# A helical minibinder for a bacterial HIT family protein

The target was a histidine triad (HIT) family protein from an Erysipelotrichia bacterium. Its site combined a largely nonpolar patch near the N-terminus with neighbouring loops and histidine-bearing strands. A 63-residue minibinder lay across it, mainly through its first helix.

Target sequence: MCVFCSIIKGDIPTNLVYEDDVVIAILDISQATKGHTLVIPKKHYVNIYDVEEETLKHMIAVCKKMAILLTDRLNADGCNIVSNNNEAAGQAVGHIHFHVIPRYVGDDYYIRGQVHDYDLKEILAKITK

Starting binder: QYVYIDSPSLALWLAQLFLYSPDEEKKEEIFEEIKEMFEEDPGLYEALKDNPLVQEVLEEYEQ

The two are predicted to dock like this:
């Protein structure tokens, strides 16, 4: 069962921000920040690894539209665009979606990684072989 | 305590699906998924336990 497919079919109510033939943009129900929005393709792809390239390009273009709209209408101070791919990155819904997250100075949304002392030459060699 | 951004949304949308579903078998299946999410991530439960949708699901299941 896919909750986003159910939403696209109209099985539960949503707060629609934008729609075209390829994607919808809806308010995320949790509202990590005020205006937190999802951009979701109507076709079911799991994540970035299986989505068609043209759909992916369109999704990011809509993310740009949403970021501008949300910033202008909600007076946001910044915006994060986030894609979580696979469980290790926190993907909980197996239908690709981009988070568009308005940011406000002093908000309580937290994105922070740790700093590590990895060997960059070793990593680069493995990637570029 | 940090909660991944996807998990609160999934839990809340599952709560909506539970409440809107006319099928008791589907309701049971959805509830078990919500329960598993909370058992695997106690921080998620702490973040959502007072949410009206979550409270309504828990109340309906207990009856």
């Amino acid at each position: 069962m896919c909750v986003f497919c159910s939403i696209i079919k109209g099985d539960i109510p949503t707060n629609l921000v934008y729609e075209d033939d390829v994607v919808i943009a809806i308010l995320d129900i949790s509202q990590a920040t005020k205006g937190h929005t999802l951009v979701i393709p109507k076709k079911h792809y799991v994540n970035i690894y299986d989505v068609e390239e043209e759909t992916l390009k369109h999704m990011i273009a809509v993310c740009k539209k949403m970021a501008i709209l949300l910033t202008d209408r909600l007076n946001a101070d910044g915006c994060n665009i986030v894609s979580n791919n696979n469980e290790a990155a926190g993907q909980a819904v197996g239908h690709i979606h981009f988070h568009v997250i308005p940011r406000y100075v002093g908000d309580d949304y937290y994105i922070r990684g740790q700093v590590h002392d990895y060997d960059l030459k070793e990593i680069l060699a493995k990637i570029t072989k | 305590q940090y909660v991944y951004i996807d998990s609160p949304s999934l839990a809340l949308w599952l709560a909506q699906l539970f409440l809107y579903s006319p099928d008791e078998e589907k309701k049971e299946e959805i509830f078990e998924e919500i329960k598993e999410m909370f058992e695997e991530d106690p921080g998620l439960y702490e973040a959502l336990k007072d949410n009206p949708l979550v409270q309504e699901v828990l109340e309906e299941y207990e009856q």

All structures and outcomes here were computed from predicted interfaces, not measured. Every replacement was made in the binder, and each mutant was built on and compared with the template, the best design so far.

## Along the first helix

Predicted binding improved greatly with Y4S, L10A, L17F and D41N, and this mutant became the template. Binder F17 kept leucine's contacts with target M1 and I12 and added V3 and S6. S4 gained a hydrogen bond to the target's G90 backbone, A10 retained only target A92, and N41 stayed clear of the interface. Binder W13 and Q16 also formed hydrogen bonds, to target D28 and the P13 backbone respectively. No single replacement could be credited.

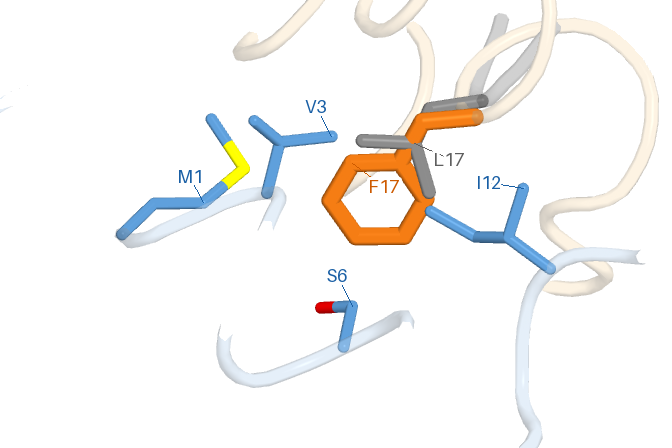
L17F beside target M1, V3, S6 and I12, with the old side chain gray, the new one orange and target residues blue. In every panel, a dashed line is a polar contact in that particular model; a bond that most other predictions lack is treated as absent in the text.

Once Y20T was in the sequence, predicted affinity was much lower. Threonine still met target P13, but binder W13 lost target F4, L38 and its hydrogen bond to D28. A hydroxyl held close to the helix may have suited the nonpolar proline poorly.

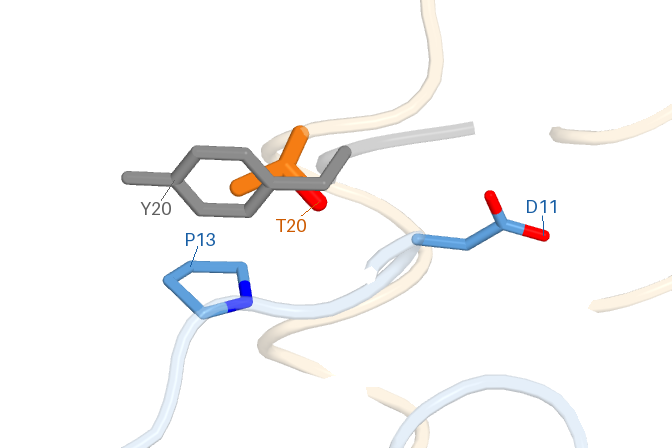
Y20T with target D11 and P13.

For I5T, the model expected binding to fall. Isoleucine had nestled among target A32, H36, H99, I101 and Y109, whereas threonine reached only I101 and Y109. The smaller, more polar side chain probably left this pocket underfilled.

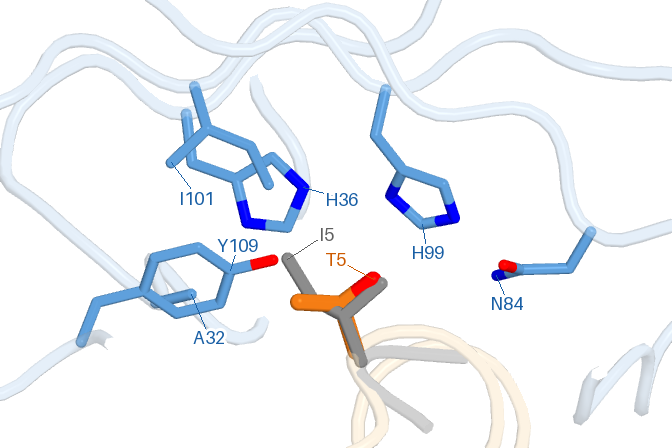
I5T among target A32, H36, N84, H99, I101 and Y109.

With L12P, Y20L, K26W and L53F introduced, predicted affinity fell sharply, and the binder could not be placed reliably. In the template, binder L12 and L53 had both leaned against target I29. Proline lacks the amide hydrogen needed in mid-helix, making L12P a plausible but unproven culprit.

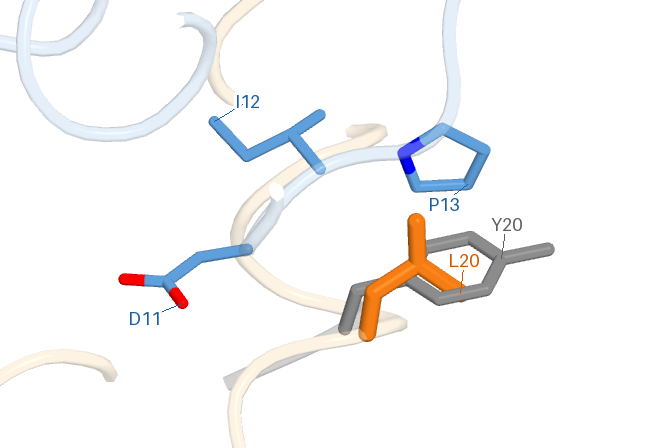
Y20L with target D11, I12 and P13, the mutant laid onto the template's pose.

Q16L, compared with the template, produced far looser predicted binding. Glutamine had bridged target I12 and I29 and hydrogen-bonded to the P13 backbone, while leucine kept only I12. The lost reach and polar tip probably both mattered.

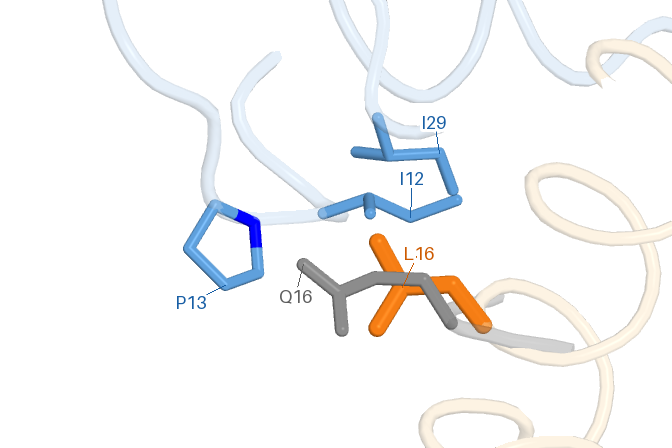
Q16L with target I12, P13 and I29.

Predicted affinity decreased following S4E, I5Y, Q16Y and F17M, and the binder shifted on the target. Binder Y5, perhaps too bulky for the isoleucine pocket, lay against target N86 and E87 instead. E4 and Y5 made backbone hydrogen bonds with target A92, but binder D6 lost its bonds to target N84 and A92. Y16 preserved glutamine's contacts, while M17 gave up target M1 and S6.

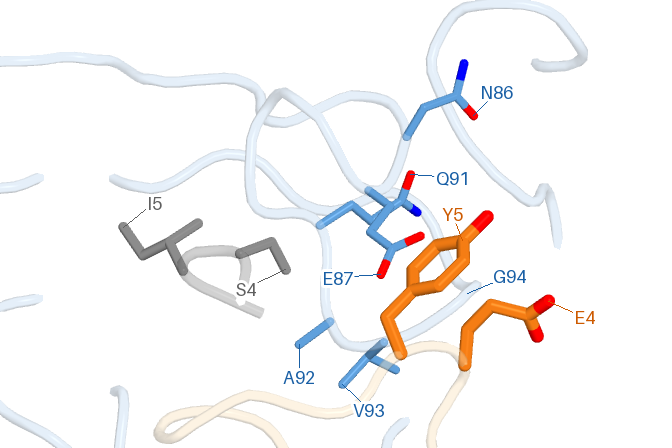
I5Y and S4E with target N86, E87 and Q91 through G94, the template laid onto the new pose.

## The N-terminal patch and the histidine region

Predicted binding held with F17Y, and the template kept phenylalanine. Tyrosine covered the same target residues and added a hydrogen bond to target S6. That bond may merely have repaid the cost of taking the hydroxyl out of water.

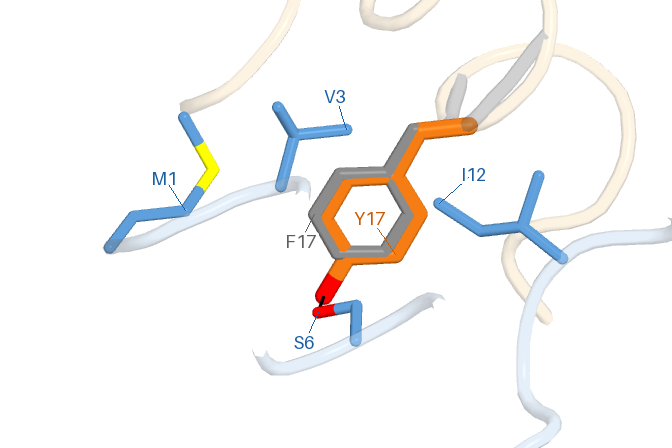
F17Y with target M1, V3, S6 and I12.

Once D6I, W13I, Q16K and F17M were in the sequence, predicted affinity was far lower, with no dependable binding arrangement. Binder D6 had hydrogen-bonded to target N84, H97 and H99, which isoleucine's side chain could not do. W13 had filled a broad hollow including target V3, F4, I7, I26 and I29. Either loss could have been costly, but the effects were inseparable.

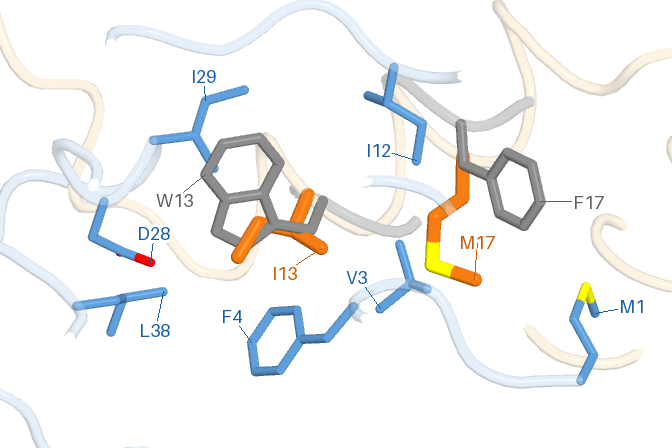
W13I and F17M with target M1, V3, F4, I12, D28, I29 and L38, the mutant laid onto the template's pose.

For L12A, L14F, F17Y and L53I, the model expected binding to fall steeply. Binder A12 lost target S30, I53 only grazed target I29, and F14 met target V3 as leucine had. Since F17Y alone had been neutral, suspicion fell on the others, perhaps through thinner coverage of the target's I29 loop.

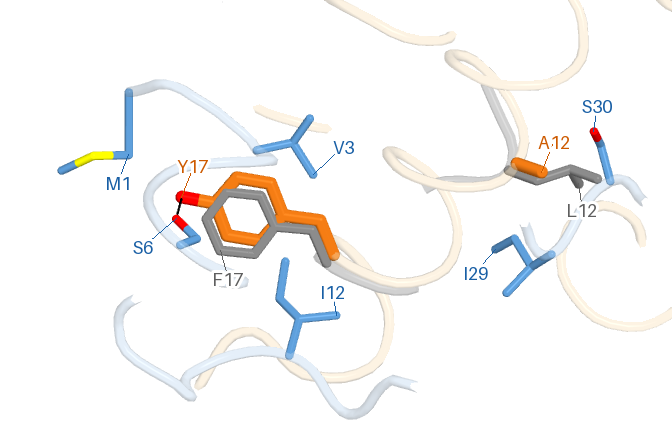
F17Y and L12A with target M1, V3, S6, I12, I29 and S30.

With D6G, S9A, K26Q and E29N introduced, predicted affinity dropped heavily, and the model found no trustworthy placement. Glycine removed the carboxylate that had engaged the target histidines, and alanine removed the hydroxyl bonded to target D28. These losses seemed likelier causes than the second-helix changes beside target M1, although none was tested alone.

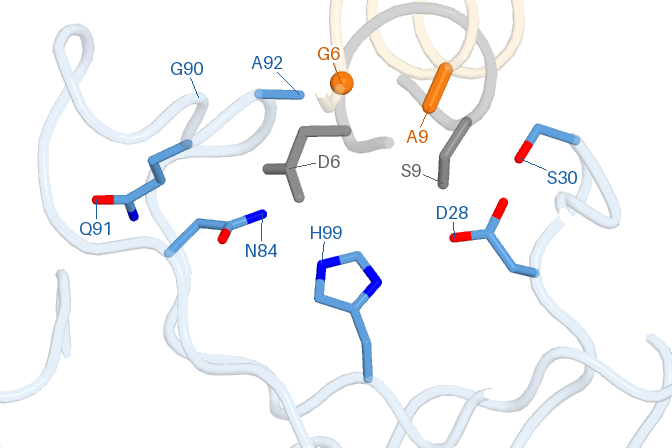
D6G and S9A with target D28, S30, N84, G90, Q91, A92 and H99.

A10Y produced looser predicted binding than the template. Alanine had touched only target A92, while tyrosine also reached V3 and V93, as the original leucine had. The added contact brought no benefit, possibly because bulk here hindered the seating of the helix.

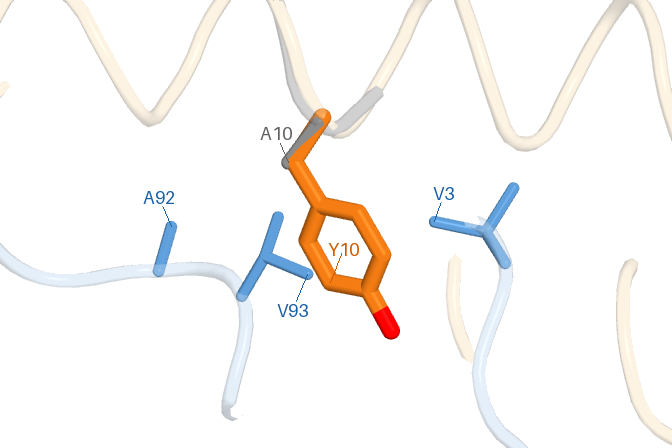
A10Y with target V3, A92 and V93.

Predicted affinity decreased greatly following W13I, Y20F, K26F and E29K. Binder I13 retained only target V3, F4 and I7, losing the rest of the hollow and the hydrogen bond to D28. F20 added target I12, and F26 settled against target M1 as K29 left it. The missing indole was the likeliest cause, though it was not isolated.

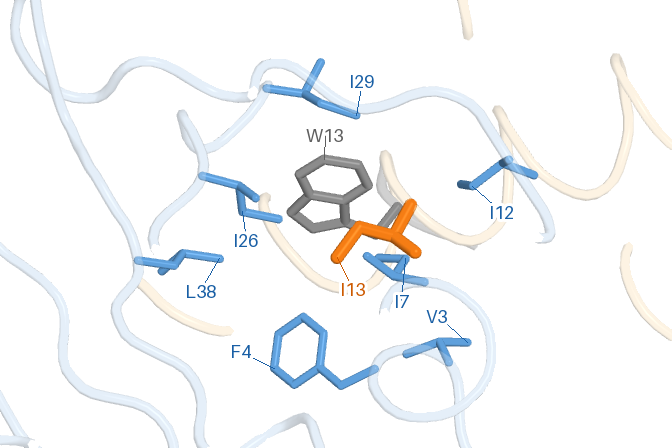
W13I among target V3, F4, I7, I12, I26, I29 and L38.

## The rim and outer surface

Predicted binding improved with Y20V, which was carried into the template. Valine kept the contact with target P13, and binder E33 reached target M1. Binder L12 lost target I29 and Q16 lost its backbone hydrogen bond, so that bond was evidently dispensable here. Valine resembles threonine in shape but has a methyl in place of the hydroxyl, suggesting that the proline favored a nonpolar neighbour.

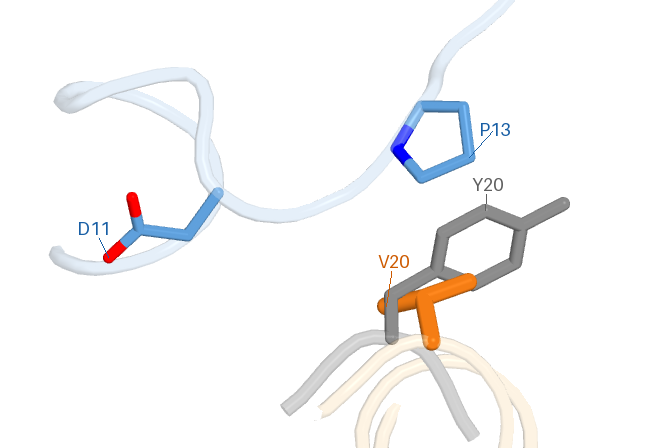
Y20V with target D11 and P13.

Once P8L was in the sequence, predicted affinity was higher, and this mutant became the template. Both residues only brushed target S30, and binder W13 lost target L38, so the contacts did not explain the gain. Leucine may have steadied the first helix.

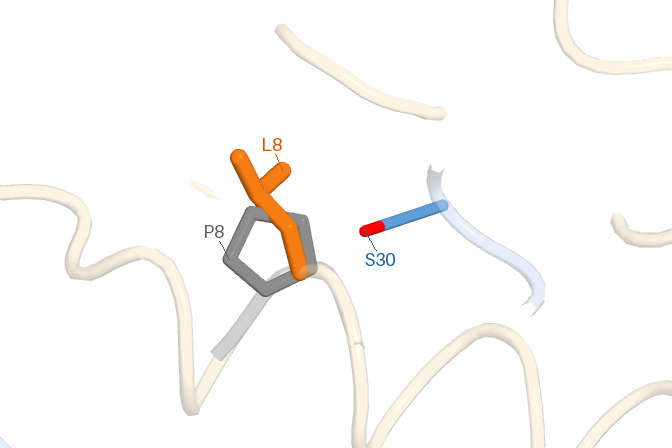
P8L near target S30.

For E36K, the model expected binding to hold, and the template was unchanged. Neither side chain made lasting contact with the target, which probably explained why the charge reversal mattered little.

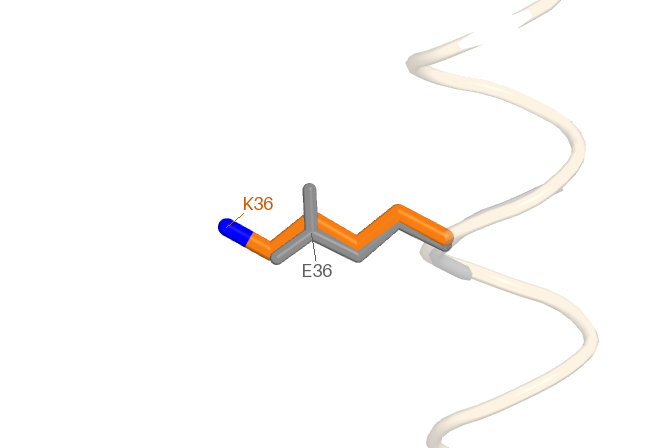
E36K, with no target residue close enough to be drawn.

With L58Y introduced, predicted affinity held steady, and leucine was retained. This position in the binder's fourth helix lay away from the target with either side chain.

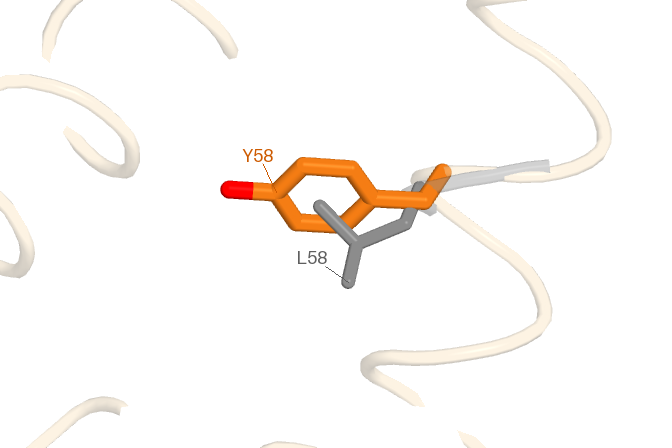
L58Y, with no target residue near enough to appear.

## What the site favored

The best design carried Y4S, P8L, L10A, L17F, Y20V and D41N. It had a confidently modelled interface and was predicted to bind far better than the starting binder.

Final binder: QYVSIDSLSAALWLAQFFLVSPDEEKKEEIFEEIKEMFEENPGLYEALKDNPLVQEVLEEYEQ

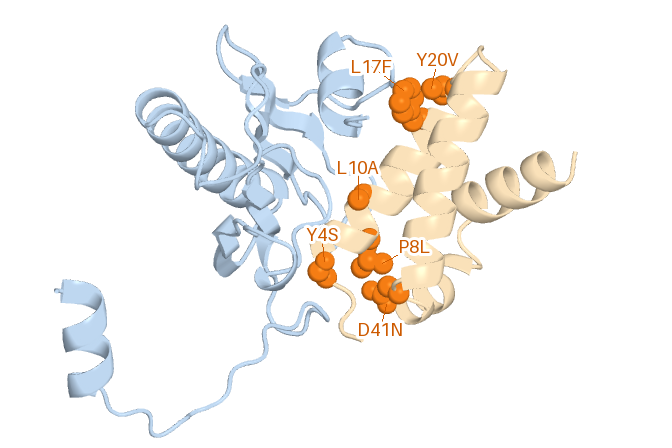
The final complex, with the target pale blue, the binder pale orange and side chains that differ from the start as orange spheres.

The predictions favored a first helix carrying W13 in the target's nonpolar hollow, D6 against target N84, H97 and H99, and S9 beside target D28, although these binder positions were altered only in combinations. Single replacements supported binder isoleucine at 5, alanine at 10, glutamine at 16, valine at 20 and leucine at 8. Either phenylalanine or tyrosine served at 17, while S4, L12 and L53 lined the target's loops.

The predictions disfavored threonine at binder positions 5 and 20, tyrosine at 10 and leucine at 16. Less certainly, they argued against proline within the first helix, shrinking W13 or removing D6's carboxylate. Added contacts or hydrogen bonds did not in themselves improve predicted binding.